A helix-borne tyrosine, flanked by leucine and arginine, marks the site studied here on the small CPxCG-related zinc finger protein from Halobacteriales. The binder is a nanobody, numbered sequentially rather than by an antibody scheme. All structures and changes in binding are predicted, not measured.

Target: MDCATCGGDTLLVSAPDLGAYLPGEPETVSVCRSCLSVAPAETEPTDDRTAVAALSTGLPDDPDTALALALFVTLCESLALYRSEIEVLVERIERAGVDPLSALDYLQEDPALDLALDVERRRHQLVQLLD

Starting nanobody: QVQLQESGGGLEQPGGSLRLSCATSGVTFGFYLVGWYRQAPGKQRELVATFLEPFGIEYADFVEGRFTISRDNAKNTVYLQMNGLRPEDTAVYYCHAISETSSGLDVDEYWGQGTQVTVSS

Predicted structure:
Amino acid sequence: MDCATCGGDTLLVSAPDLGAYLPGEPETVSVCRSCLSVAPAETEPTDDRTAVAALSTGLPDDPDTALALALFVTLCESLALYRSEIEVLVERIERAGVDPLSALDYLQEDPALDLALDVERRRHQLVQLLD
Amino acid sequence: QVQLQESGGGLEQPGGSLRLSCATSGVTFGFYLVGWYRQAPGKQRELVATFLEPFGIEYADFVEGRFTISRDNAKNTVYLQMNGLRPEDTAVYYCHAISETSSGLDVDEYWGQGTQVTVSS
Repeated sequence: MDCATCGGDTLLVSAPDLGAYLPGEPETVSVCRSCLSVAPAETEPTDDRTAVAALSTGLPDDPDTALALALFVTLCESLALYRSEIEVLVERIERAGVDPLSALDYLQEDPALDLALDVERRRHQLVQLLD
Repeated sequence: QVQLQESGGGLEQPGGSLRLSCATSGVTFGFYLVGWYRQAPGKQRELVATFLEPFGIEYADFVEGRFTISRDNAKNTVYLQMNGLRPEDTAVYYCHAISETSSGLDVDEYWGQGTQVTVSS
């Protein structure tokens, strides 16, 4: 299935615990292999969640944390709108031992990825938000 | 200053069609959300259809595939094509938008003045 954001190939994975952050509370999400965009999916999952963690060495090995980080990147495209969801995701990611701003910096420079997010602008906003 | 101007409302027969337009101006950072709400007399305002970045388009359940939201970015205009109109679609239809503030950490919400849609019984 093609990514609506960049046209890249997507993984279809089970992520019922992310439903509260997405329109329609989906049980399956797509994750773009190229830009990490997460979106609701209406089809059955076709990929193991460990495949998300494998998209970049900058992603945590734990699939749940890797998915949370991918969703964090996605929501930051509309940061002010999803401010409270982003704050909850950041807390979750930090509890798993990951600094989300450091991870974002690494993901921006990973040649395997091509993020849609304007990382430099959003990083400034995130520093202010998370103080 | 952001402005939203609706047009295209009117009187229609059941099963008929109308196309609503919302001309937008004055936005600096683009909209996170732009779309349509409606309010029938004595009822609360309710979502009809909206663009919602980054996820795309959301429709209310009652739309049931009858309405289509679209946009023309060159004209800064959002449309609602309404087909298969029913008497219960009678309402004032409002253009609605959310953008970020200049700080980038909060949102501003905007409403148009509304356009009346009336579907005869």

That tyrosine is Y82, which lies under the binder's CDR2 loop, while CDR3 reaches the target's R83, R121 and R122. Each step alters the template, meaning the best design so far. Replacements are always in the binder, and the residues they contact are the target's.

Step 1 combines Y32W in CDR1, L52Y and P54I in CDR2, and G104Y in CDR3. Y32 rests against S78, A80 and L81; the other three only graze the target. All told, the variant is predicted to bind more weakly. W32 keeps the old contacts, Y52 meets P23, I54 meets T74, L75, E77 and Y82, and Y104 hydrogen-bonds to R121. However, E53 loses its backbone hydrogen bond to S78 and E100 its salt bridge to R122, so the added bulk may displace neighbors.

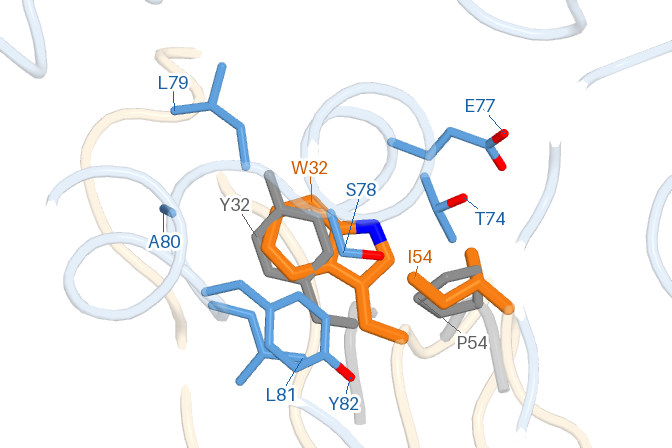
Y32W and P54I near target T74 and E77 to Y82, with old side chains gray, new ones orange and target residues blue. Here and below, any dashes link polar atoms that lie close in one sampled model; a bond that most other predictions lack is treated as absent in the text.

Step 2 makes P54V and the CDR3 replacements E100L, S103R and L105K. P54 and S103 make marginal contact, E100 pairs with R121 and R122, and L105 lies against Q125 and bonds through its backbone to R83. The modelled complex is likely far looser than with the template. No reliable pose emerges. Removing an acid and adding positive charge near arginines is a plausible cause.

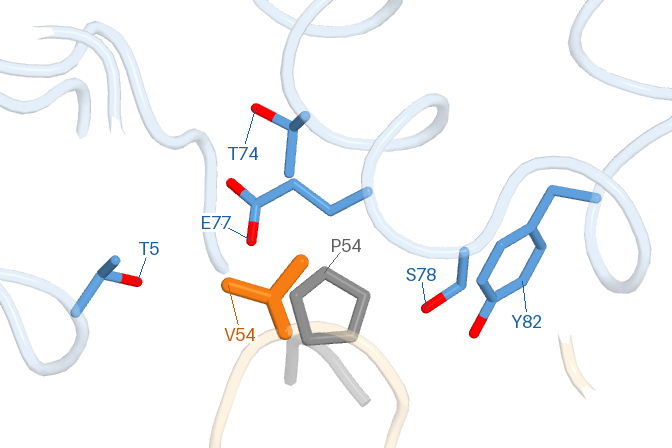
P54V, laid onto the template's pose, near target T74, E77, S78 and Y82.

Step 3 introduces F55M, I98W, E100Q and D106L. F55 in CDR2 contacts L22, P23, L75 and Y82; in CDR3, I98 touches L81, and E100 and D106 pair with arginines, the latter with R83. Following these replacements, modelled binding is severely impaired. The binder cannot be placed with confidence, perhaps because both acids and an aromatic ring disappear together.

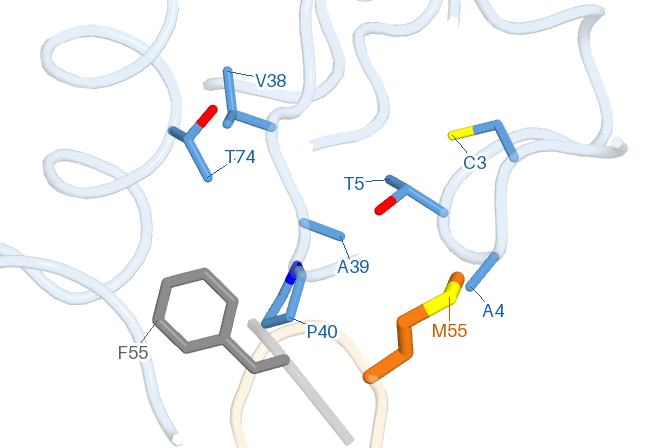
F55M, laid onto the template's pose, near target V38, A39, P40 and T74.

Step 4 pairs L52F with G104S. L52 brushes P23, L81 and Y82, and G104 brushes L79, A80 and Q125. The prediction for this pair is a large loss. No dependable pose results, and the contacts do not explain why: larger residues at both positions retain one in step 1.

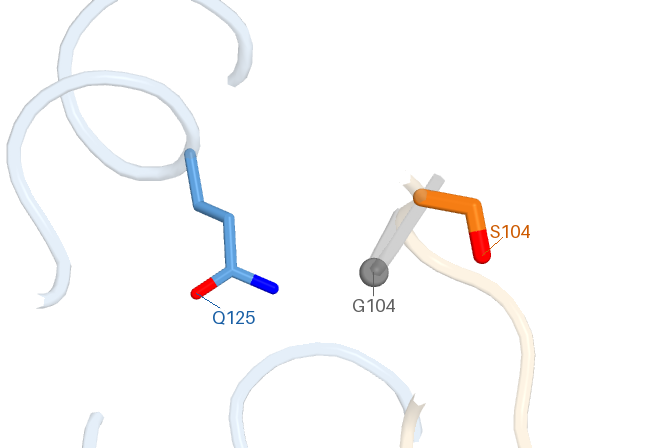
G104S beside target Q125.

Step 5 makes L52I, E53D, G104L and D106N, affecting the same two peripheral positions, the backbone bond to S78 and the salt bridge to R83. The variant is predicted to bind less strongly. D53 keeps the backbone bond and L104 reaches Q125, but I52 hardly meets the target and neutral N106 cannot form the salt bridge. No single cause is isolated.

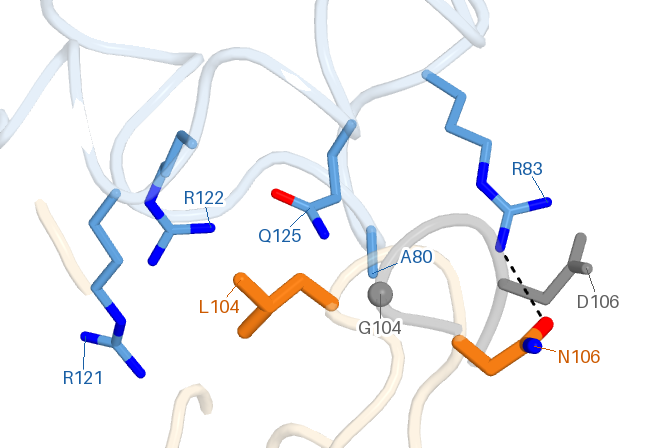
G104L and D106N near target A80, R83 and Q125.

Step 6 combines F29L, P54Q, F55M and V107I. F29 in CDR1 skims R121, P54 skims the surface around E77, F55 covers its hydrophobic patch, and V107 in CDR3 contacts A80. Taken together, the replacements appear to disfavor binding in the model. Q54 hydrogen-bonds to T5 and I107 retains A80, but L29 has no lasting contact and E53 loses its bond to S78. M55 keeps L22 and P23 but not L75 or Y82, suggesting that methionine fills the patch less well than a ring.

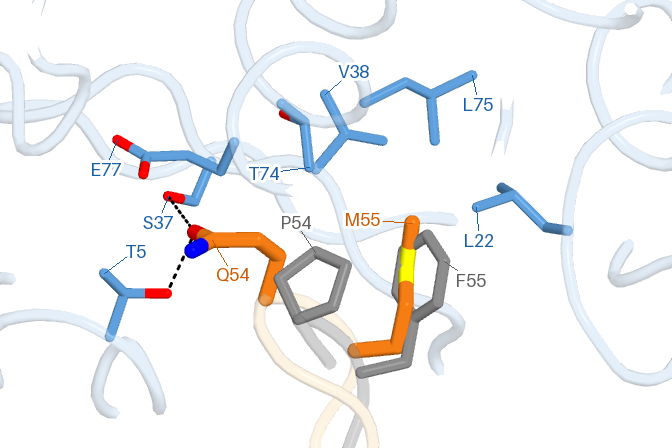
F55M and P54Q near target T5, L22, L75 and E77.

Step 7 tests D106E, lengthening the acid that pairs with R83. Overall, the variant is predicted to bind about as well as the template. E106 loses the salt bridge, while F55 gains P40 and T74. Either the bridge contributes little or the new packing offsets its loss.

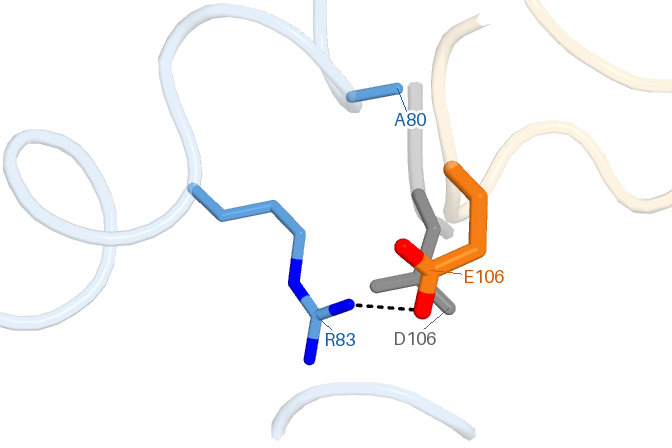
D106E near target A80 and R83.

Step 8 alters CDR3 with I98Y, E100D, S103P and V107T. The original residues touch L81, the R121 and R122 pair, Q125 (faintly) and A80, respectively. The resulting complex is expected to be much looser than the template's. It has no trustworthy pose. A shorter acid may miss the arginines, or proline may distort the loop.

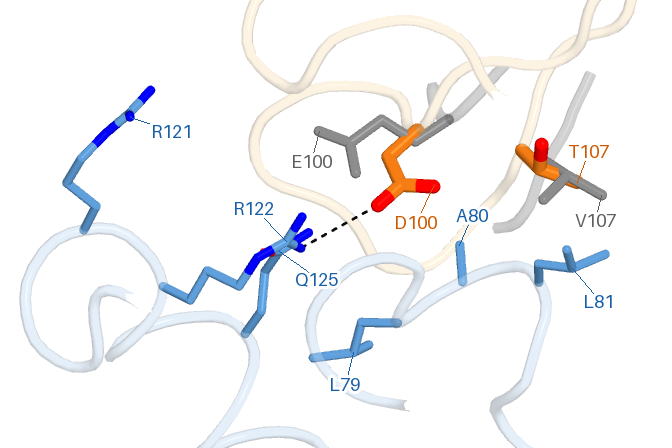
E100D and V107T near target A80, L81, R121 and R122.

Step 9 introduces E53P in CDR2, where the glutamate's backbone bonds to S78. Following this replacement, the complex shows improved predicted binding, and the variant succeeds the starting design as template. The backbone now bonds to Y82, and the binder's L33, L52 and F55 settle against L81, P23 and A39, respectively, although E100 loses its bridge to R122. Proline restricts backbone rotation and may hold the loop in a shape that fits.

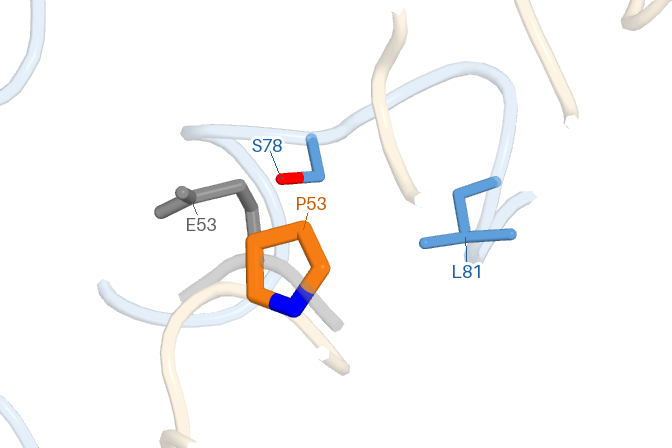
E53P near target S78 and L81.

Step 10 pairs Y32D with P54I. Y32 lies against S78, A80 and L81, while P54 only grazes T74 and Y82. The computed result is a gain, and both replacements enter the template. D32 has no persistent contact here, but I54 spreads across T74, L75, E77, S78 and Y82, and P53 closes against S78 and Y82. The branched hydrophobic side chain plausibly fills space that proline leaves open. Its presence in the weaker variant of step 1 suggests that context matters.

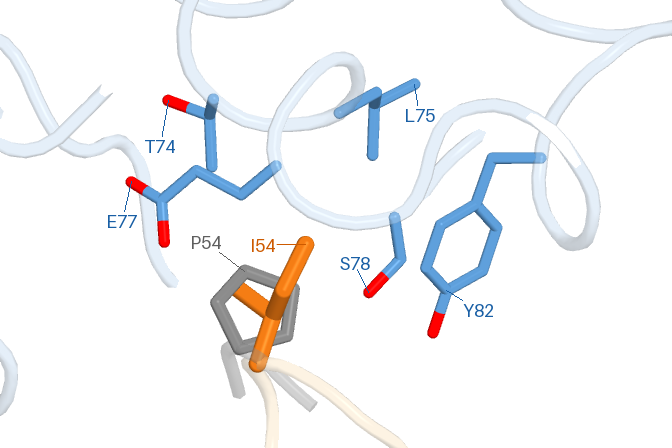
P54I near target T74, L75, E77, S78 and Y82.

Step 11 makes F55A, removing a ring that now contacts L22, P23, P40, T74, L75 and Y82. The variant is predicted to bind far less strongly. A55 merely brushes P40, P53 loses its bond to Y82, and I54 leaves E77. New hydrogen bonds from E100 to the backbone of L79 and A80 do not compensate. The ring appears both to cover hydrophobic surface and to seat CDR2.

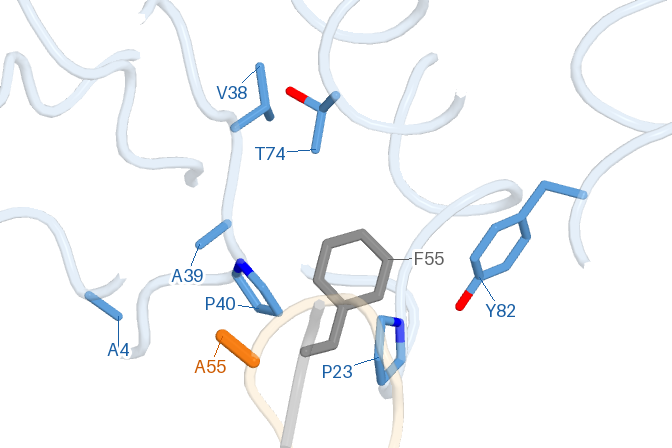
F55A near target P23, P40, T74 and Y82.

Step 12 combines E58V in CDR2 with I98V, S99T and S102P in CDR3. E58 touches P23 and I98 touches L81; neither serine has a stable partner. As a set, the replacements appear to favor binding in the model, and all join the template. The valines keep the same partners, and T99 and P102 stay clear of the target, so contacts do not explain the gain. A less polar neighbor for P23 or a stiffer CDR3 might contribute.

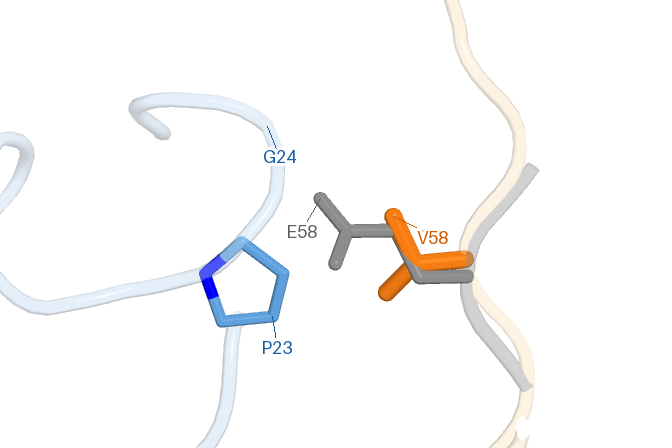
E58V near target P23 and G24.

Step 13 tests I54S at the residue spanning T74, L75, E77, S78 and Y82. All told, the variant is expected to bind more weakly. S54 only skims T74 and E77, F55 trades P40 for A39, and V98 loses L81, as does D32, which reaches it in the current template. A small polar side chain seems unable to fill this space.

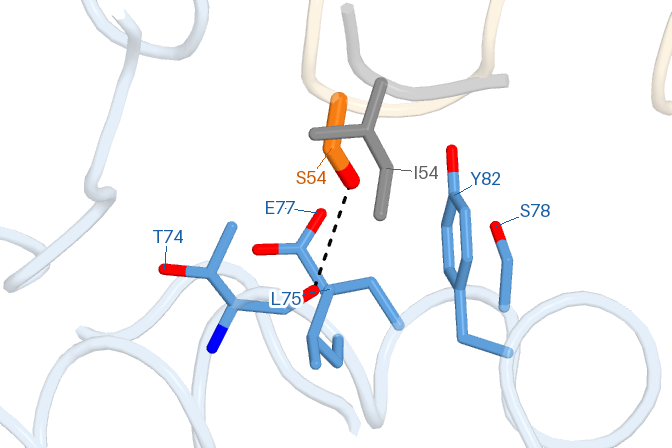
I54S near target T74, L75, E77, S78 and Y82.

Step 14 makes L105G, where leucine lies along Q125 and Q128 and bonds through its backbone to R83. The modelled complex is likely looser than with the template. The backbone bond survives, but the side-chain packing and the neighboring salt bridge from D106 to R83 vanish. Leucine probably steadies this stretch of CDR3, which glycine leaves more flexible.

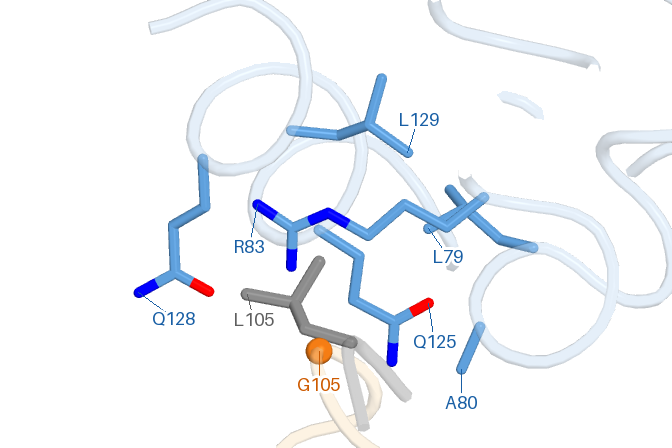
L105G near target R83, Q125 and Q128.

Step 15 introduces L33I in CDR1 with F55V, E100R and V107A. L33 contacts L81, F55 fills its patch, E100 touches A80 and again pairs with R122, and V107 meets A80 and L81. Following these replacements, predicted binding is sharply impaired. No credible pose remains. Losing the ring fits step 11, and a positive charge facing R122 may add repulsion.

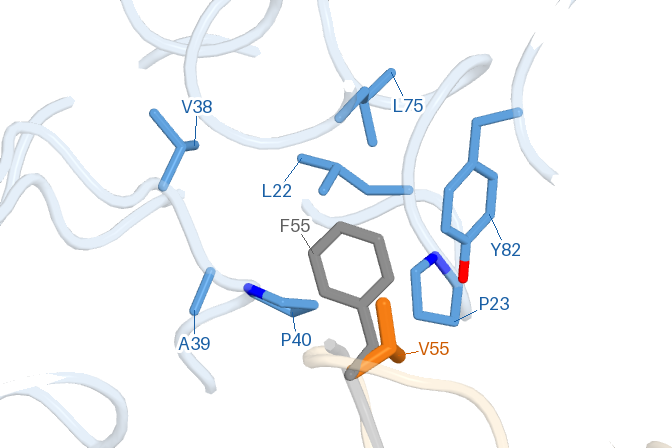
F55V, laid onto the template's pose, near target L22, P23, P40, L75 and Y82.

The best design is the template from step 12, carrying Y32D, E53P, P54I, E58V, I98V, S99T and S102P. It is predicted to bind far better than the starting nanobody, with a confidently modelled interface.

Final nanobody: QVQLQESGGGLEQPGGSLRLSCATSGVTFGFDLVGWYRQAPGKQRELVATFLPIFGIVYADFVEGRFTISRDNAKNTVYLQMNGLRPEDTAVYYCHAVTETPSGLDVDEYWGQGTQVTVSS

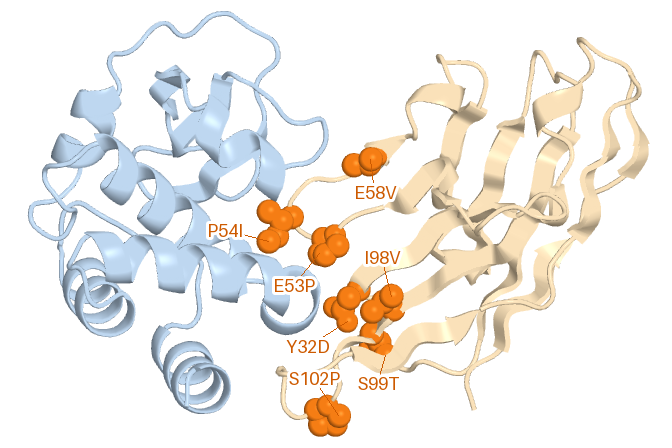
The final complex, with the target pale blue, the binder pale orange and side chains that differ from the start as orange spheres.

For this target, the predictions favor a hydrophobic CDR2 around Y82: proline at binder position 53, isoleucine at 54 against the T74 to S78 stretch, and phenylalanine at 55 over L22, P23, P40 and L75. They also favor leucine at 105 along Q125 and Q128. Single replacements support each of these choices, and the small side chains tried at 54, 55 and 105 all weaken predicted binding.

With less certainty, the predictions favor aliphatic residues at binder positions 33, 98 and 107 around the target's A80 and L81, and acids at 100 and 106 facing its arginines. Either aspartate or glutamate serves at 106. Every variant that replaces E100 loses its pose, though each carries other changes. The main things to avoid are removing the ring at 55, trimming 54 or 105 and, more tentatively, bringing positive charge toward the target's arginines.